Reading an antibody interface with a winged helix-turn-helix regulator

The antibody Fv studied here covers a mixed surface on a winged helix-turn-helix transcriptional regulator from Bacillota. Its heavy variable domain (VH) lies mainly over helices that expose leucines and acidic side chains. Its light variable domain (VL) reaches across a neighbouring loop to strands where aromatic rings sit among charged residues.

The target sequence, which may be one domain of the protein, is: MGQTEISARRFHLLSDPIRLKIILLLRDGEMCVGDLAETLGLSQPKVSYHLKLMHTENLLQRRTEGTWSYYSLTTDVRDWVKKEVDDLLSIAPVAHSN

The starting Fv is: VH: QVQLQESGPGLVKPSETLSLTCTVSGFIVIKEFWHWVRQAPGKGLEWLGVIYPLGITRYNTPFTSRLTISVDTSKNQFSLKLSSVTAADTAVYYCARTERKALDHWGQGTLVTVSS VL: EIVLTQSPDFQSVTPKEKVTITCRASQSVSRVLHWYQQKPDQSPKLLIKHASTLQSGIPSRFSGSGSGTDFTLTINSLEAEDAATYYCQQARSFPYTFGQGTKLEIK

Every structure and every effect on binding described here is predicted by computation, not measured. Residues are numbered sequentially along each chain, without an antibody numbering scheme. Each trial alters the parent sequence, meaning the best design up to that point.

Trial 1 changes VH Arg58 to Lys in CDR-H2, and computed binding goes down. The arginine forms salt bridges with target Asp35 and Glu38, rests against Glu38 and Thr39, and hydrogen bonds to Thr39. Lysine keeps only the bridge to Glu38, and a new contact between VH Pro53 and target Leu24 does not make up the difference. Both side chains are positive, so the likely distinction is shape: arginine's broad guanidinium group can reach several partners at once. VH Arg58 stays.

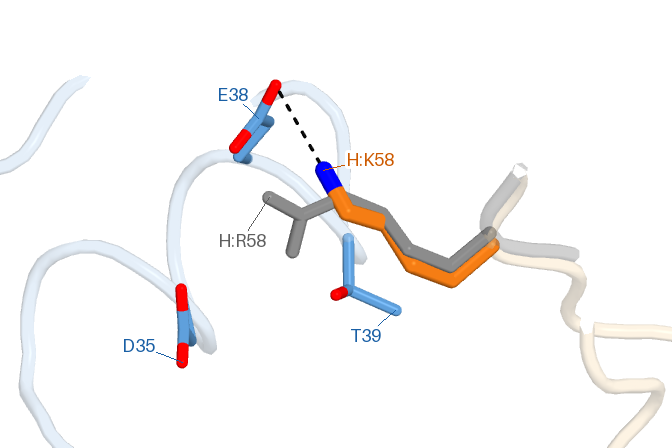
VH Arg58 to Lys beside target Asp35, Glu38 and Thr39, with the old side chain in gray, the new one in orange and target residues in blue. Throughout, dashed lines are the polar contacts of just the one model drawn; a bond that most other predictions lack is treated as absent in the text.

Trial 2 combines VH Phe33 to Gln in CDR-H1, VH Thr57 to Ser in CDR-H2 and VL Tyr96 to Arg in CDR-L3. The variant is far inferior by the score. In the parent sequence, the phenylalanine lies against target Arg27 and Asp28, while the threonine only grazes target Thr39 and the tyrosine only grazes Asp28. The variant cannot be placed reliably on the target, so there are no new contacts to interpret and no single mutation can be blamed. All three are discarded.

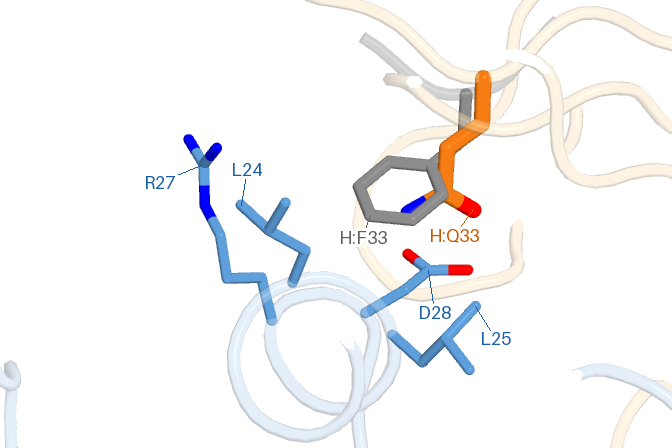
VH Phe33 to Gln, with target Leu24, Leu25, Arg27 and Asp28.

Trial 3 makes three VH mutations: Phe33 to Asn, Arg58 to Lys and, in CDR-H3, Thr98 to Tyr. Together they are predicted to weaken binding greatly. They replace the ring beside target Arg27 and Asp28, the arginine facing the acidic helix, and a threonine that hydrogen bonds to Asp28. Again, no trustworthy model of the complex emerges. The lysine is unfavourable alone and probably contributes, but the roles of the other mutations are unresolved. The parent sequence is unchanged.

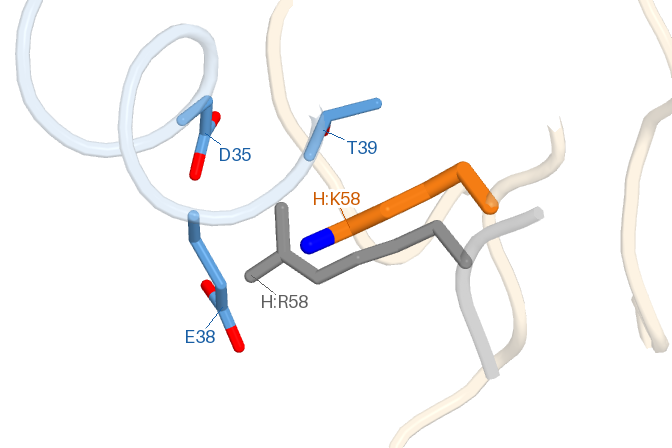
VH Arg58 to Lys, shown against target Asp35, Glu38 and Thr39.

In trial 4, VL Ser93 to His in CDR-L3 is predicted to strengthen binding. Serine makes only marginal contact with target Asp35 and Tyr70. Histidine settles against target Cys32, Trp68 and Tyr70 and hydrogen bonds to Tyr70. Its flat, polar ring appears to fill space beside the aromatic residues that serine is too small to occupy. VL His93 enters the parent sequence.

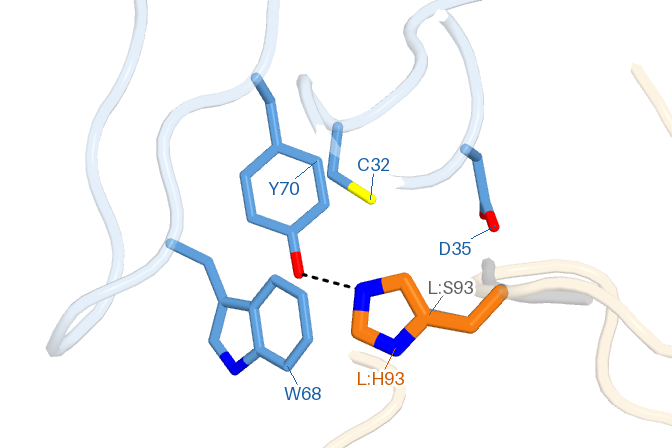
VL Ser93 to His among target Cys32, Asp35, Trp68 and Tyr70.

Trial 5 changes the adjacent VL Arg92 to Leu, and computed binding goes up. Arginine rests on target Tyr70 and forms salt bridges with Glu30 and Glu65, but it also lies near the positive charge of target Arg63. Leucine simply fits against Glu30 and Tyr70. One plausible reading is that, on a patch bearing both charges, neutral packing is worth more than salt bridges that come with repulsion and the cost of shedding water. VL Leu92 is carried forward.

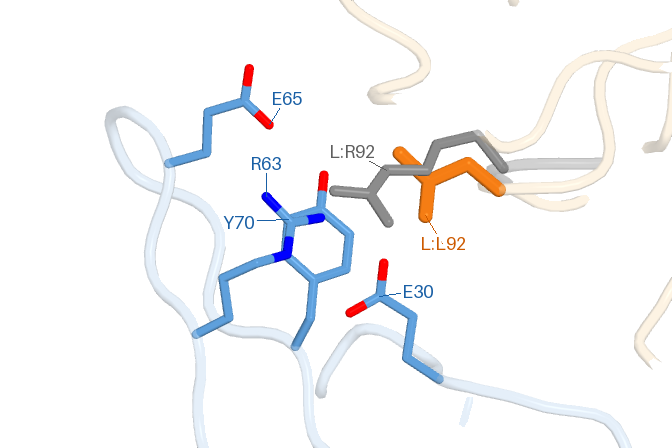
VL Arg92 to Leu, with target Glu30, Arg63, Glu65 and Tyr70.

Trial 6, VH Leu54 to Val in CDR-H2, leaves computed binding about the same. Either side chain lies against target Leu24, which suggests that this hydrophobic contact does not need leucine's extra length. The parent sequence keeps leucine.

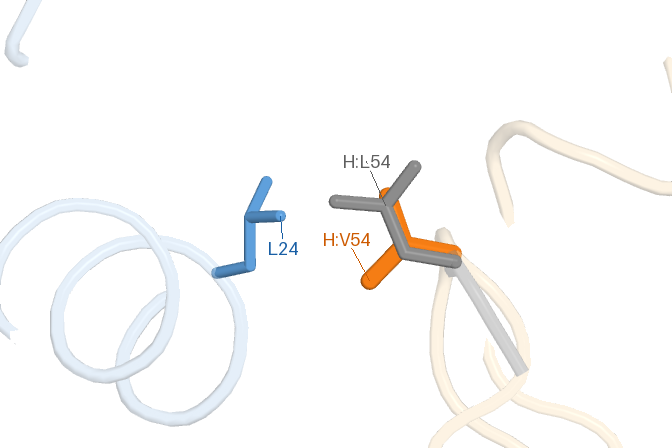
VH Leu54 to Val next to target Leu24.

Trial 7 changes VH Lys101 to His in CDR-H3, and the two designs are roughly level by the score. Both residues hydrogen bond to target Asp28 through their main chain, lie against Asp28 and Gly29, and bond to the backbone of Glu30. Histidine adds packing with Glu30 and a further bond to the Asp28 backbone, without evident benefit. Much of this position's contribution may come from the main chain, which the residues share. The mutation is not adopted.

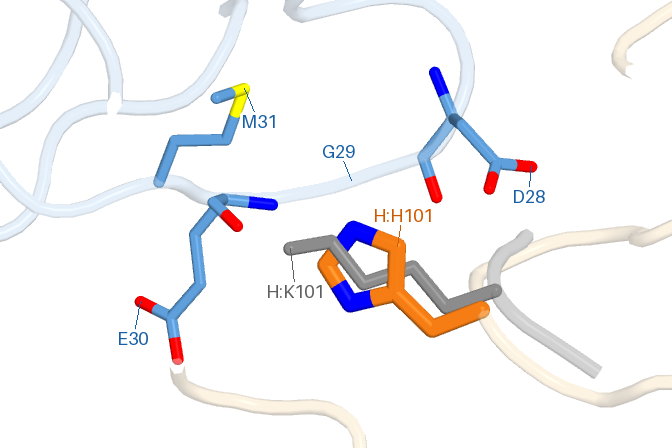
VH Lys101 to His along target Asp28, Gly29, Glu30 and Met31.

In trial 8, VH Tyr52 to Ile in CDR-H2 is predicted to have little effect on binding. Isoleucine preserves the tyrosine's contact with target Leu25, and VH Phe33 now reaches that leucine too. A bulky aliphatic group seems to cover this hydrophobic spot about as well as a ring. VH Tyr52 remains.

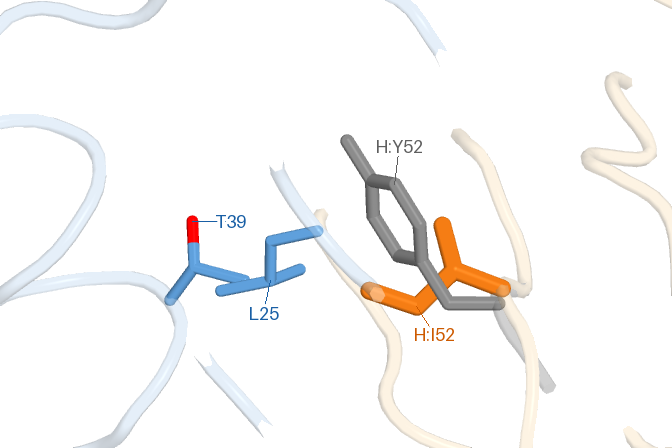
VH Tyr52 to Ile, with target Leu25 and Thr39.

Trial 9 changes VL Leu92 to Asp, which is inferior by the score. Aspartate still contacts target Tyr70 and adds a hydrogen bond to it, while VL Ser30 gains bonds to target Arg63 and Glu65. However, the leucine's packing against target Glu30 gives way to a close approach of negative charges. Arginine and aspartate each meet a like charge here, which may explain why leucine outperforms both. Leucine is retained.

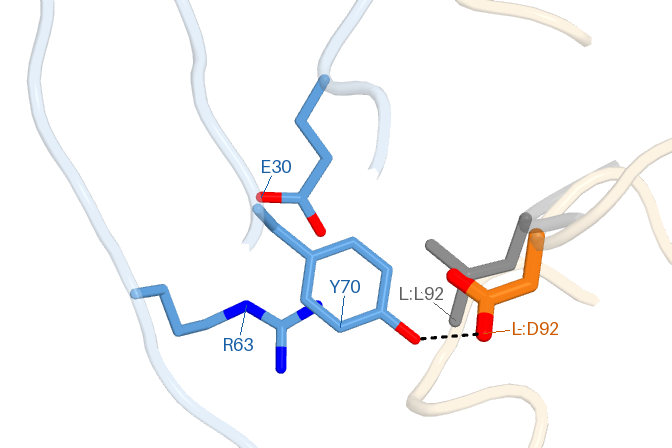
VL Leu92 to Asp near target Glu30, Arg63 and Tyr70.

With trial 10, VH Glu99 to Ser in CDR-H3, computed binding hardly moves. Removing an acid near target Asp28 might seem useful, but neither residue does more than brush it, so the charge probably has little influence. The parent sequence keeps glutamate.

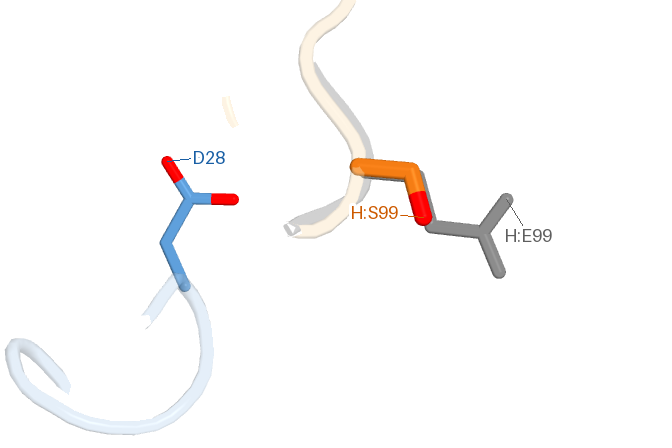
VH Glu99 to Ser and target Asp28.

Trial 11 changes VL Leu92 to Tyr and is predicted to weaken binding. Tyrosine stays against target Tyr70 and hydrogen bonds to Arg63 and Glu65, but gives up the packing with Glu30. Elsewhere, VL His93 loses contact with target Cys32, VL Phe94 loses target Met31, and VH Thr98 loses its bond to target Asp28. The larger ring may shift the fit of the interface, so neutrality alone seems insufficient at this position. VL Leu92 stays.

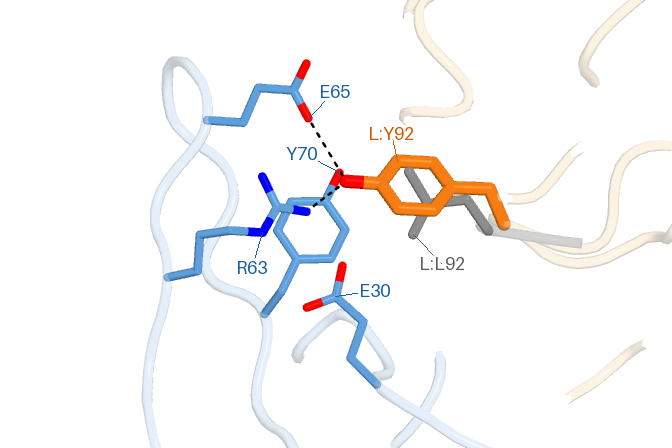
VL Leu92 to Tyr among target Glu30, Arg63, Glu65 and Tyr70.

Trial 12, VH Arg100 to Tyr in CDR-H3, is about even with the parent sequence by the score. The main-chain hydrogen bond to target Asp28 persists, and the ring adds packing against Asp28 and Gly29. The contacts do not reveal why that addition brings no gain. Tyrosine is not carried forward.

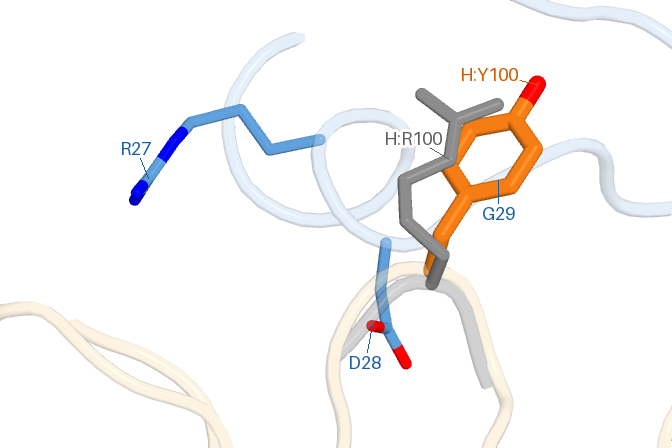
VH Arg100 to Tyr beside target Arg27, Asp28 and Gly29.

Trial 13 combines VH Phe33 to Asn, VH Leu54 to Ala and VH Arg100 to Lys. Computed binding goes up. Asparagine exchanges the ring's packing against target Arg27 and Asp28 for a hydrogen bond to Asp28. Alanine largely withdraws from target Leu24, which VH Pro53 now contacts. Lysine keeps the main-chain bond to Asp28 and adds a bond to the backbone of Arg27, while VH Thr98 loses its bond to Asp28.

Hydrogen bond donors plausibly suit this polar end of the target helix, but no mutation can be credited separately. VH Asn33 also occurs in the much poorer variant of trial 3, a reminder that a combined result does not judge each of its parts. All three mutations join the parent sequence.

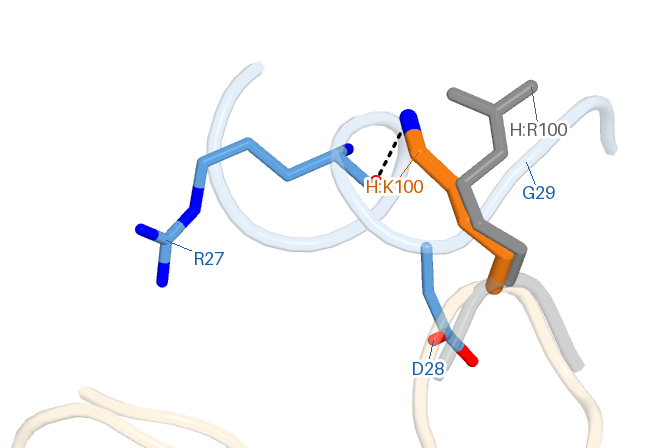
VH Arg100 to Lys, with target Arg27, Asp28 and Gly29.

Trial 14 changes VH Thr98 to Ser, with no appreciable change in predicted binding. Threonine now scarcely reaches target Asp28, whereas serine hydrogen bonds to it. That aspartate already has partners in VH Asn33, Lys100 and Lys101, so another may add little. Threonine is kept.

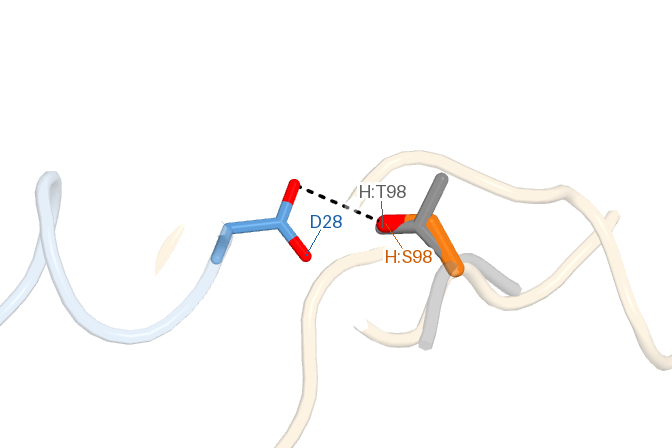
VH Thr98 to Ser next to target Asp28.

Trial 15 introduces VH Asn33 to Lys, VH Tyr52 to Ala and VH Lys100 to Asp, and computed binding goes down sharply. The new lysine forms a salt bridge with target Asp28 and bonds to the backbone of Leu25. Alanine, however, retains almost none of the tyrosine's contact with Leu25, and aspartate loses the bonds that VH Lys100 makes to target Arg27 and Asp28. The bond between the main chains of VH Lys101 and target Asp28 also disappears, as does that from VH Arg58 to the backbone of target Asp35. Uncovering a leucine and bringing an acid toward an acidic surface could both be costly, although their effects cannot be separated. None of the mutations is kept.

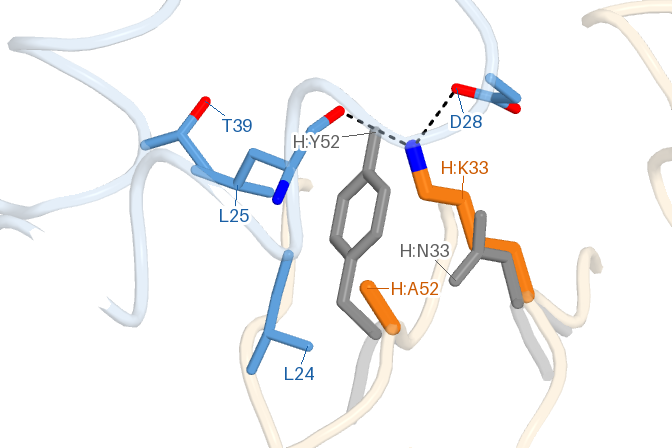
VH Asn33 to Lys and VH Tyr52 to Ala, with target Leu24, Leu25, Asp28 and Thr39.

Trial 16 joins VH Pro53 to Phe in CDR-H2 with VL Ser28 to Tyr in CDR-L1 and VL Tyr96 to Arg. The result is inferior by the score. Phenylalanine contacts target Leu24 as proline does, and VL position 96 stays at the fringe of target Asp28. The new tyrosine trades serine's hydrogen bond to target Glu65 for one to Arg63 and lies across Arg63, Glu65 and Tyr70. VL Ser30 also bonds to Arg63. Meanwhile, VH Asn33 loses its bond to target Asp28 and VL Phe94 parts from target Met31. These losses may outweigh the gains, though which mutation causes them is unclear. The parent sequence stands.

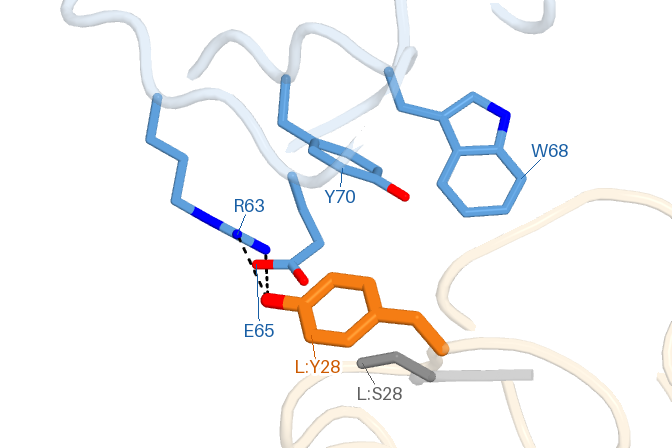
VL Ser28 to Tyr beside target Arg63, Glu65, Trp68 and Tyr70.

The best design overall is that of trial 13, which differs from the start by VH Asn33, Ala54 and Lys100 and by VL Leu92 and His93. It is far superior to the starting Fv by the score, and its interface is modelled with confidence.

Its sequence is: VH: QVQLQESGPGLVKPSETLSLTCTVSGFIVIKENWHWVRQAPGKGLEWLGVIYPAGITRYNTPFTSRLTISVDTSKNQFSLKLSSVTAADTAVYYCARTEKKALDHWGQGTLVTVSS VL: EIVLTQSPDFQSVTPKEKVTITCRASQSVSRVLHWYQQKPDQSPKLLIKHASTLQSGIPSRFSGSGSGTDFTLTINSLEAEDAATYYCQQALHFPYTFGQGTKLEIK

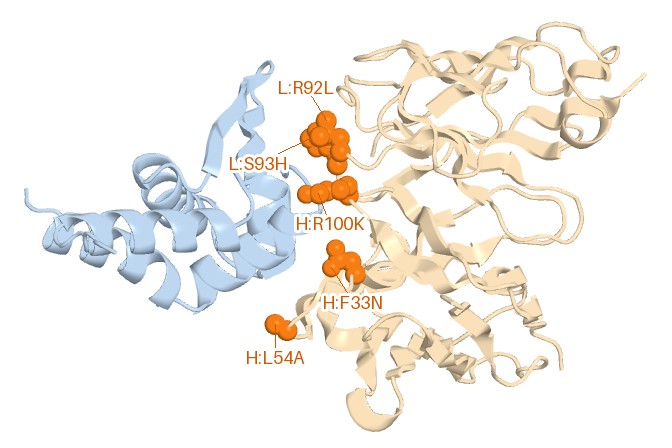
The whole final complex, with the target in pale blue, the binder in pale orange and side chains that differ from the start as orange spheres.

Over the target's helices, the predictions favour arginine rather than lysine at VH 58, facing target Asp35, Glu38 and Thr39. VH Tyr52, Pro53 and Ile56 provide hydrophobic cover for target Leu24 and Leu25, with isoleucine also acceptable at VH 52. Around target Asp28, the favoured arrangement uses main-chain hydrogen bonds from VH 100 and 101, where some side-chain variety is tolerated. VH Asn33, Ala54 and Lys100 are supported only as a set.

Over the loop and strands, the predictions favour a medium-sized nonpolar residue such as leucine at VL 92 and a polar ring such as histidine at VL 93, both against target Tyr70. VL Phe94 covers target Met31 and Asp35, and the small VL Ser28 bonds to target Glu65. The computed results argue against a charge or a large ring at VL 92, and against combinations that gain local contacts while loosening the hydrogen bonds around target Asp28 or the packing on Leu25 and Met31.